Student: The target is a YkgJ family cysteine cluster protein from a Thermoprotei archaeon: MQIKVSKNIRKIKFRCVKCGNCCKAFLYEKWRLELYRNEVEYLEKIGYKDFYYQRSGSFFMRTSSHGCYFLQGNRCQLILRHKWYPWNCSLFPLQLVKTAEIIEIRLNPAAEDICNGIGYGKYLNNRIREIINQVKYFMTYGEPDIYGRRFYSRKDE

The starting nanobody is: EVQLLESGGGLVQPGGSLRLSCAASGRTFSLVRQGWFRQAPGKGREFVATITILNGRTYYGDSVKGRFTISRDNSKNTAYLQMNSLRAEDTAVYYCAAARRFAGRDFGESVYNYWGQGTQVTVSS

A model of the two together, with the target as the first chain:
Amino acid sequence: MQIKVSKNIRKIKFRCVKCGNCCKAFLYEKWRLELYRNEVEYLEKIGYKDFYYQRSGSFFMRTSSHGCYFLQGNRCQLILRHKWYPWNCSLFPLQLVKTAEIIEIRLNPAAEDICNGIGYGKYLNNRIREIINQVKYFMTYGEPDIYGRRFYSRKDE
Amino acid sequence: EVQLLESGGGLVQPGGSLRLSCAASGRTFSLVRQGWFRQAPGKGREFVATITILNGRTYYGDSVKGRFTISRDNSKNTAYLQMNSLRAEDTAVYYCAAARRFAGRDFGESVYNYWGQGTQVTVSS
Repeated sequence: MQIKVSKNIRKIKFRCVKCGNCCKAFLYEKWRLELYRNEVEYLEKIGYKDFYYQRSGSFFMRTSSHGCYFLQGNRCQLILRHKWYPWNCSLFPLQLVKTAEIIEIRLNPAAEDICNGIGYGKYLNNRIREIINQVKYFMTYGEPDIYGRRFYSRKDE
Repeated sequence: EVQLLESGGGLVQPGGSLRLSCAASGRTFSLVRQGWFRQAPGKGREFVATITILNGRTYYGDSVKGRFTISRDNSKNTAYLQMNSLRAEDTAVYYCAAARRFAGRDFGESVYNYWGQGTQVTVSS
């Protein structure tokens, strides 16, 4: 399994401005946010229920007419209350595209349409490096590292 | 299930201006962008401009950049194309288009799900 980085994403700047729009993207095209079992178990352990559904053996975040289950107003309640969010949320504005032999890190197709932070802040170089390390962890252990690293940066508040 | 209605086309002299409107109706909550394409006689459809509905980013084709401006009134679900410094080569049928899926920096015709009937713009002395 090789890790590939899509061309030109290192030239993109990003800073989260807490617009909430990525959490509303599930209202369009009926996108699904995959959760991993250890993430579901963590959220259940800290007191949440009924935030996911299952399809074909995988877990997905529930949505409402307003977006993600944890979105209130323009603020993600997981970030606000716990300084934590699911791995697939932490990848935004990037995404992973998997084939049989390659995991590719690409710009999420929604990012420029919905995110007010694209074009501002820092280049994605450090984030790409962090994502590569996270993918290596996932390839080794079969699950994301939910305890060993902060998903939430003080500068992203 | 989305209808797009263009207006504002017509005849204008070179160097003149026109403003096109595109009103969207129906299930508009699903739309993520509105835009404009044009087709001159004997040519294929050319991307002109698009605006992203959620965050208001704008993109332009190279042939119109700096002369045309796209905008949107979210309360009216209406996109506008302000066309300044018009040239004879801007003569075309202008089509409003809208998309319901995210496509990044892809501005091809296949990205856009809904199309208006077109409005004629003629630039002639």

Tutor: Every structure and binding outcome here comes from computation rather than experiment.

Student: What does p.Leu54Gly, in the binder's CDR2, do in the first trial?

Tutor: The variant is predicted to bind more weakly. Leu54 rests against the target's Asn21 and Ile114, and glycine has no side chain to cover them. That may explain the loss, though the variant cannot be placed reliably.

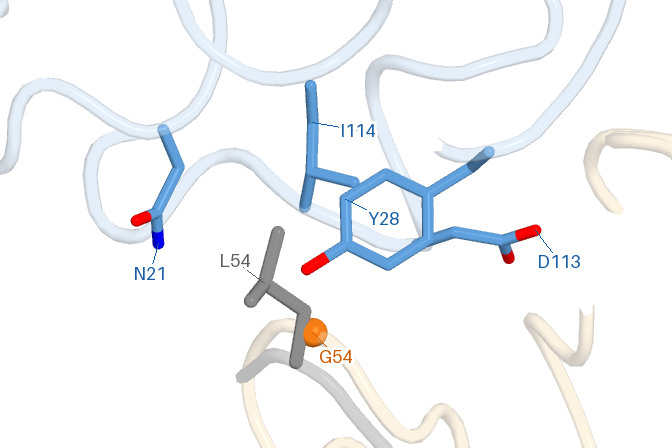
Binder change p.Leu54Gly near target Asn21 and Ile114, with the old side chain gray, the new one orange and target residues blue. These views use one predicted model apiece and draw its polar contacts as dashes; a bond that most other predictions lack is treated as absent in the text.

Student: What about p.Thr52Ser with p.Gly104Ala?

Tutor: This design is predicted to bind more tightly and becomes the parent sequence. Thr52 only leans on target Asp113, whereas the smaller Ser52 also hydrogen-bonds to it. Ala104, in CDR3, keeps glycine's backbone hydrogen bond with target Pro109. The new bond may help, but neither change can take sole credit.

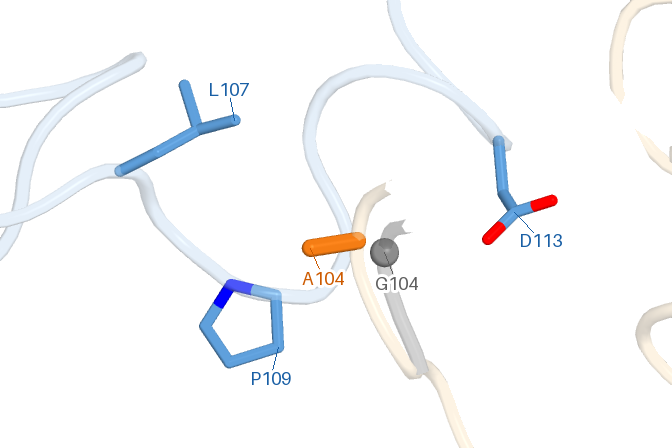
Binder change p.Gly104Ala beside target Leu107, Pro109 and Asp113.

Student: And p.Phe102Asn, in CDR3?

Tutor: It is predicted to bind far more weakly. Phe102 lies against the target's Tyr28, Pro109, Ala110, Asp113 and Ile114. A short, polar asparagine probably cannot fill that largely nonpolar patch, and no convincing complex emerges.

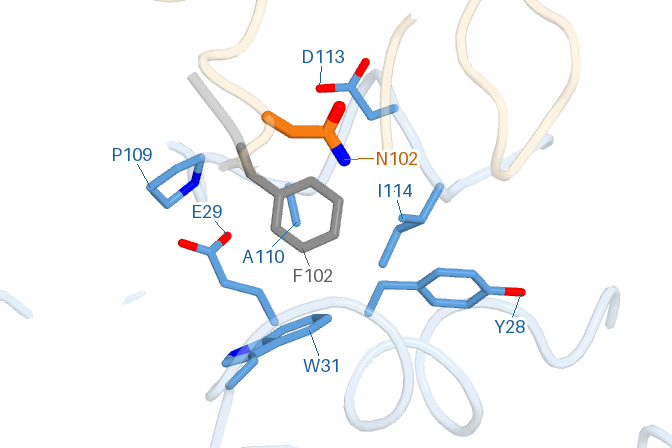
Binder change p.Phe102Asn, overlaid on the parent's pose, near target Tyr28, Pro109 and Ile114.

Student: How does p.Arg57Phe fare with p.Phe102Glu?

Tutor: The nanobody is predicted to bind much more weakly, with no dependable placement. Arg57, in CDR2, hydrogen-bonds to the target backbone at Glu112, Cys115 and Ile118, which a phenyl ring cannot do. Glu102 would meanwhile bring negative charge near target Asp113. Either change could be responsible.

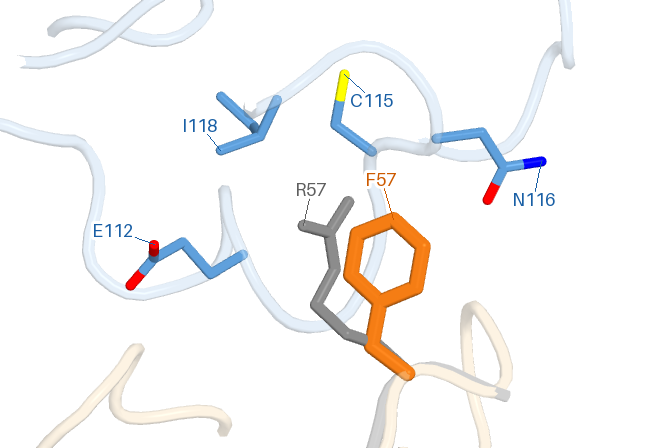
Binder change p.Arg57Phe, overlaid on the parent's pose, near target Glu112, Cys115 and Ile118.

Student: What happens with p.Phe102Leu?

Tutor: This variant is predicted to bind far more weakly too, and its position is uncertain. Leucine is nonpolar, so greasiness alone seems insufficient. The target surface around Pro109 and Ile114 may need a broad, flat ring.

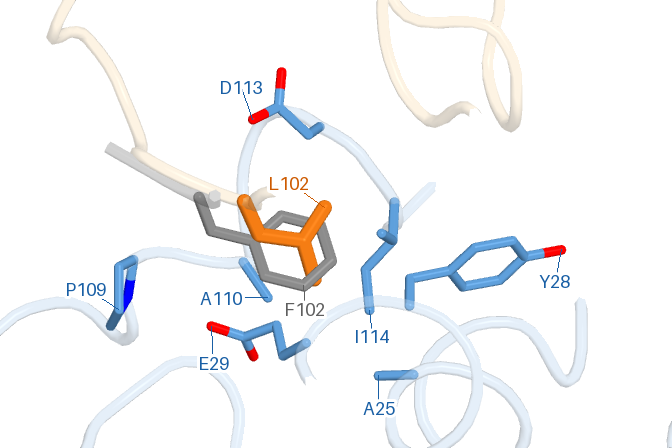
Binder change p.Phe102Leu among target Tyr28, Pro109 and Ile114.

Student: And p.Phe102Arg?

Tutor: With arginine, the binder is predicted to bind much more weakly. It could in principle pair with target Asp113, but no credible bound arrangement appears. Its flexible, charged side chain probably suits the ring's nonpolar surroundings poorly.

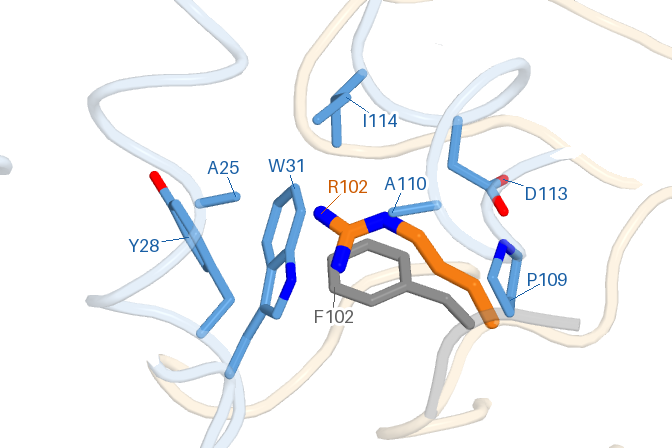
Binder change p.Phe102Arg, overlaid on the parent's pose, near target Tyr28, Asp113 and Ile114.

Student: What does p.Tyr59Arg do in CDR2?

Tutor: It is predicted to bind far more tightly, and Arg59 joins the parent sequence. Tyr59 only grazes target Glu112, while arginine forms a salt bridge with it, the likely source of the gain. Elsewhere, binder Asn55 adds a backbone hydrogen bond with target Asp113, and binder Phe102 and Arg105 reach target Glu29 and Ile12, respectively.

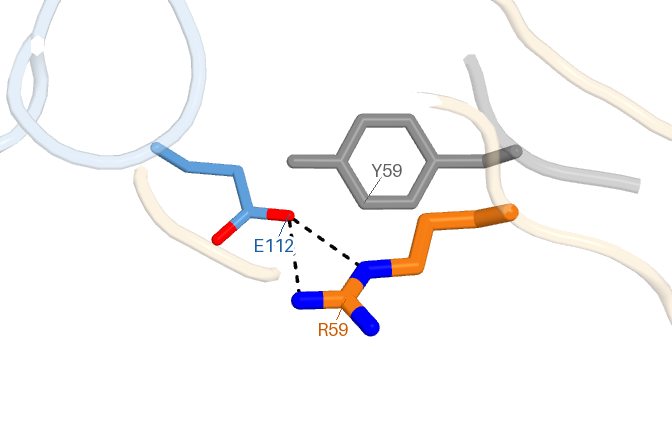
Binder change p.Tyr59Arg beside target Glu112.

Student: How about p.Ser52Ala with p.Phe102Leu?

Tutor: That pair is predicted to bind far more weakly and lacks a trustworthy fit. Alanine has no hydroxyl to offer target Asp113, and leucine removes the aromatic ring. Since leucine is already costly alone, alanine's share is unknown.

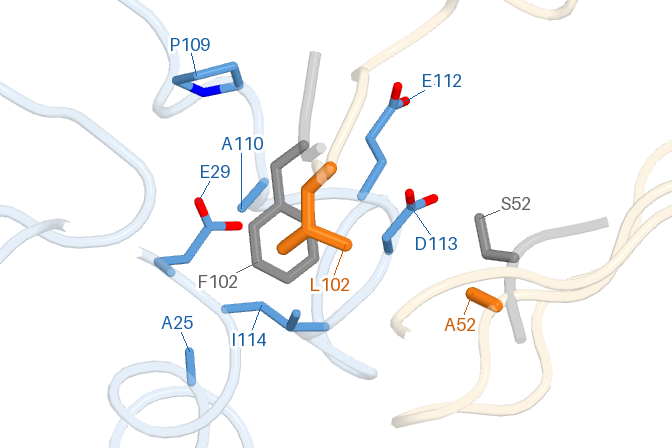
Binder changes p.Phe102Leu and p.Ser52Ala near target Pro109, Asp113 and Ile114.

Student: And p.Arg100Met, in CDR3?

Tutor: Predicted binding is about the same, so the parent sequence stays. Neither side chain touches the target consistently, which probably explains the tolerance. Binder Arg57 gains a salt bridge with target Glu112, without evident benefit.

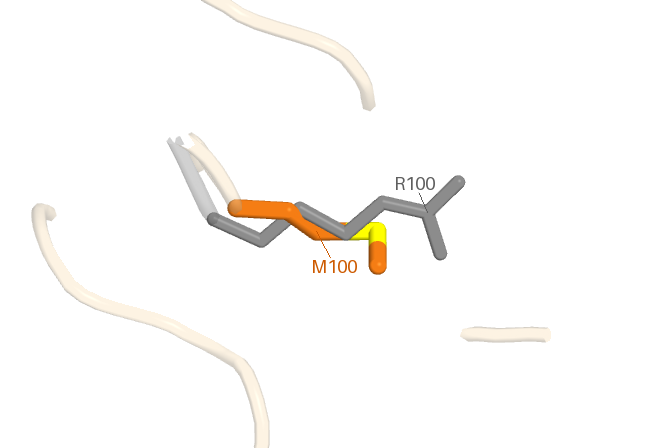
Binder change p.Arg100Met, with no target residue close enough to draw.

Student: What comes of p.Phe102Tyr?

Tutor: It is predicted to bind about as tightly, and the parent sequence keeps Phe102. Tyrosine still covers target Pro109, Ala110, Asp113 and Ile114, though not Tyr28 or Glu29. Binder Leu54 gains contact with target Asn21, while binder Asn55 loses its backbone-to-backbone bond and Phe107 parts from target Glu112. Given the other substitutions, the aromatic ring appears to be what matters.

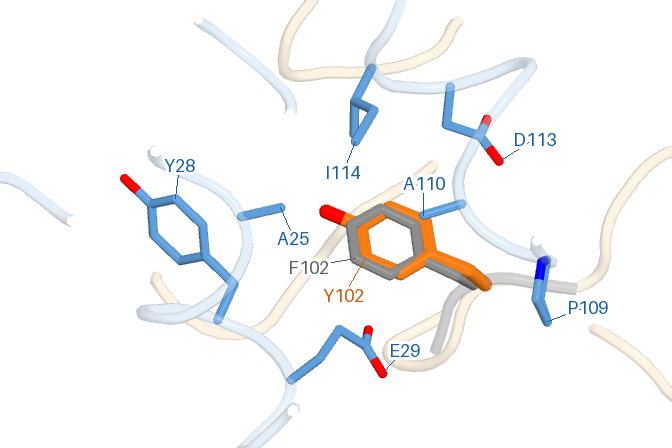
Binder change p.Phe102Tyr among target Pro109, Ala110, Asp113 and Ile114.

Student: What about p.Asn55Lys with p.Phe102Met?

Tutor: The combination is predicted to bind far more weakly, and its contacts cannot be read with confidence. Asn55 hydrogen-bonds to the target backbone at Glu112 and Asp113, a geometry the longer lysine may miss. Methionine lacks the ring, which might suffice to explain the loss, but this trial cannot separate them.

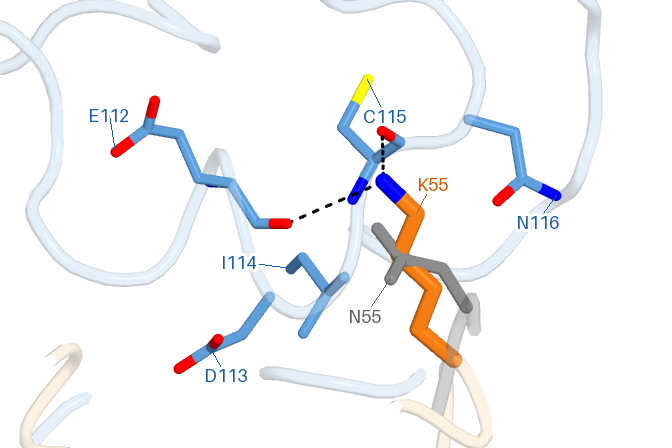
Binder change p.Asn55Lys near target Glu112, Asp113 and Ile114.

Student: And p.Ser52Gly with p.Arg59Ser?

Tutor: This design is predicted to bind much more weakly, with no clear docking position. Glycine gives up the hydrogen bond to target Asp113, and serine cannot replace the salt bridge to target Glu112. Both neighbouring acids thus lose a partner.

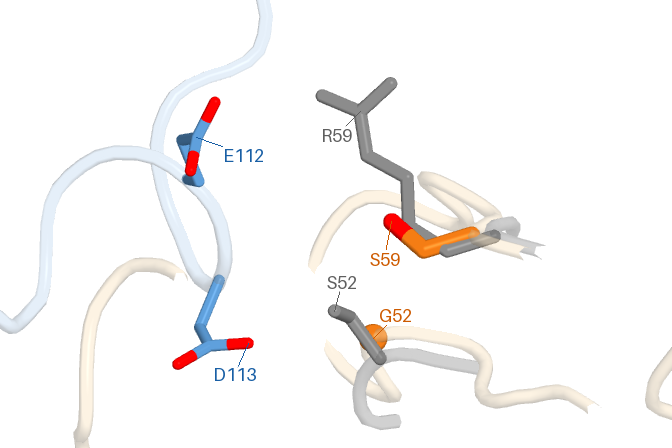
Binder changes p.Ser52Gly and p.Arg59Ser beside target Glu112 and Asp113.

Student: What does p.Ser52Val do?

Tutor: With valine, the nanobody is predicted to bind far more weakly, and no reliable complex results. Valine's side chain cannot hydrogen-bond to target Asp113, and its nonpolar branches may crowd that acid.

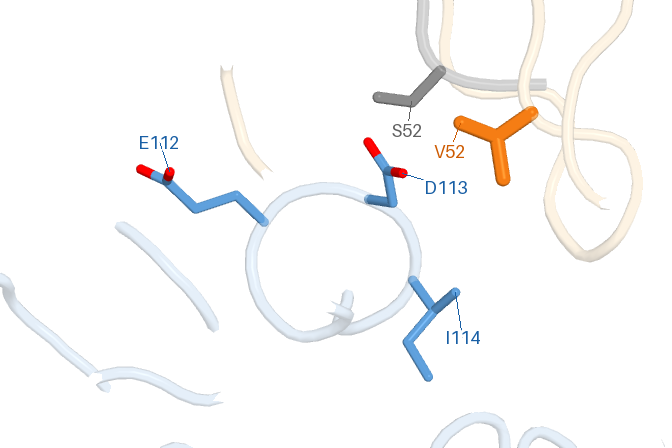
Binder change p.Ser52Val near target Glu112, Asp113 and Ile114.

Student: And p.Ser52Gly alone?

Tutor: It is predicted to bind more weakly. Gly52 hardly reaches target Asp113, and the hydrogen bond disappears. Binder Arg57 trades its bonds to the backbone of target Glu112 and Cys115 for a salt bridge with Glu112, and binder Arg105 leaves target Leu107. The loss is milder than when p.Arg59Ser accompanies it, again suggesting that Arg59 matters.

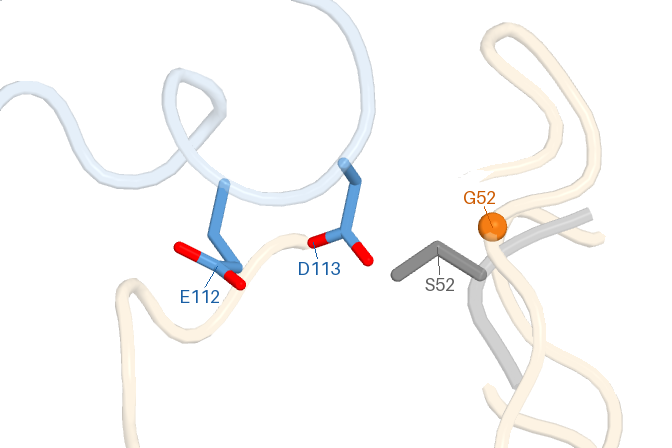
Binder change p.Ser52Gly beside target Glu112 and Asp113.

Student: How do p.Ser52Thr and p.Ala104Gly fare together?

Tutor: With these starting residues restored, the design is predicted to bind far more weakly. Thr52 touches target Asp113 without a hydrogen bond, perhaps because its extra methyl misdirects the hydroxyl. Gly104 gains a backbone bond to that aspartate but loses alanine's contact with target Leu107. Binder Asn55 also loses hydrogen bonds, and new contacts from binder Val32 and Leu54 apparently fail to compensate.

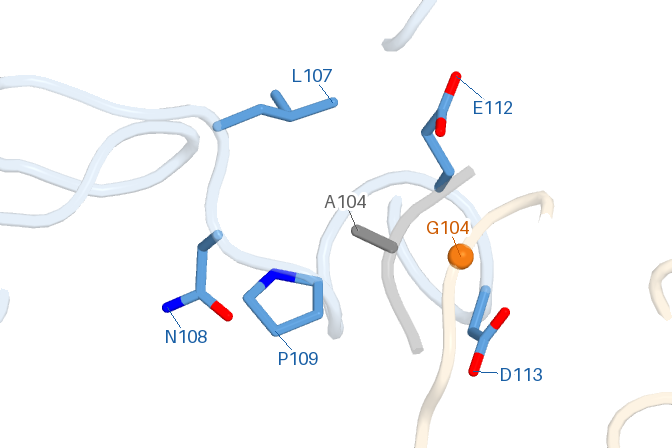
Binder change p.Ala104Gly near target Leu107, Pro109 and Asp113.

Student: What about p.Asn55Ile, in CDR2?

Tutor: It is predicted to bind more tightly and becomes the parent sequence. Isoleucine gives up asparagine's hydrogen bonds to the target backbone, yet stays against target Asp113 and Ile114 and reaches Asn116. Binder Leu54 also settles against target Asn21. Close nonpolar packing may be worth more here than bonds that water could equally supply.

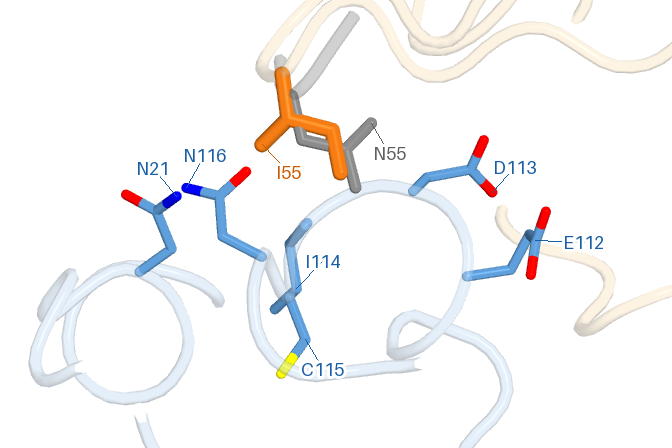
Binder change p.Asn55Ile near target Asp113, Ile114 and Asn116.

Student: And p.Ser52Gly with p.Phe107Pro?

Tutor: That variant is predicted to bind much more weakly. Gly52 again loses the bond to target Asp113. In CDR3, Pro107 fails to keep phenylalanine's contact with target Glu112 and might reshape the loop, as binder Arg105 slips off target Leu107. Proline's own contribution is not isolated.

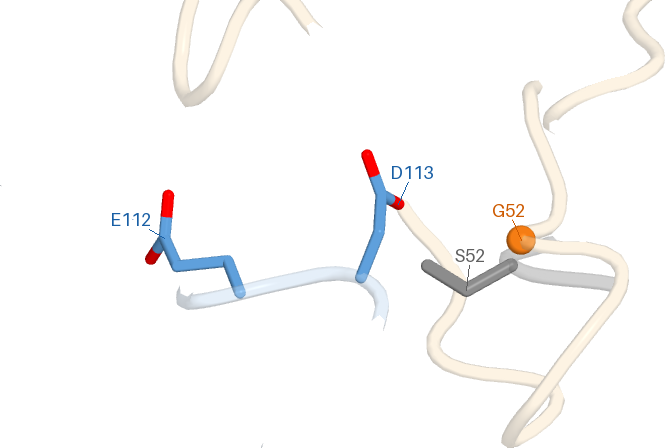
Binder change p.Ser52Gly near target Glu112 and Asp113.

Student: Which design comes out best?

Tutor: The one carrying p.Thr52Ser, p.Asn55Ile, p.Tyr59Arg and p.Gly104Ala. It is predicted to bind far more tightly than the start, with moderate confidence in the modelled interface. Its sequence is: EVQLLESGGGLVQPGGSLRLSCAASGRTFSLVRQGWFRQAPGKGREFVATISILIGRTRYGDSVKGRFTISRDNSKNTAYLQMNSLRAEDTAVYYCAAARRFAARDFGESVYNYWGQGTQVTVSS

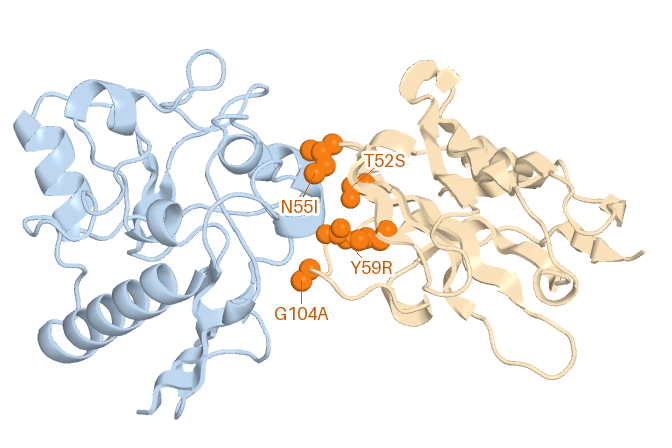
The final complex, with the target pale blue, the binder pale orange and side chains that differ from the start as orange spheres.

Student: So what does this target want from a binder?

Tutor: The predictions favor partners for its acidic pair: binder Arg59 and Arg105 form salt bridges with target Glu112, while binder Arg33 and the small hydroxyl-bearing Ser52 engage target Asp113. They also favor an aromatic ring at binder position 102, phenylalanine or tyrosine, over target Pro109, Ala110 and Ile114.

Around that core, the binder's Leu54 and Ile55 supply nonpolar packing, and its Arg57 bonds to the target backbone. Its Ala104 and Phe107 add contacts, although these, like Arg57, are never varied alone. The predictions argue against a nonaromatic residue at binder position 102, glycine at 52 or 54, valine at 52, and giving up the positive charge at 59.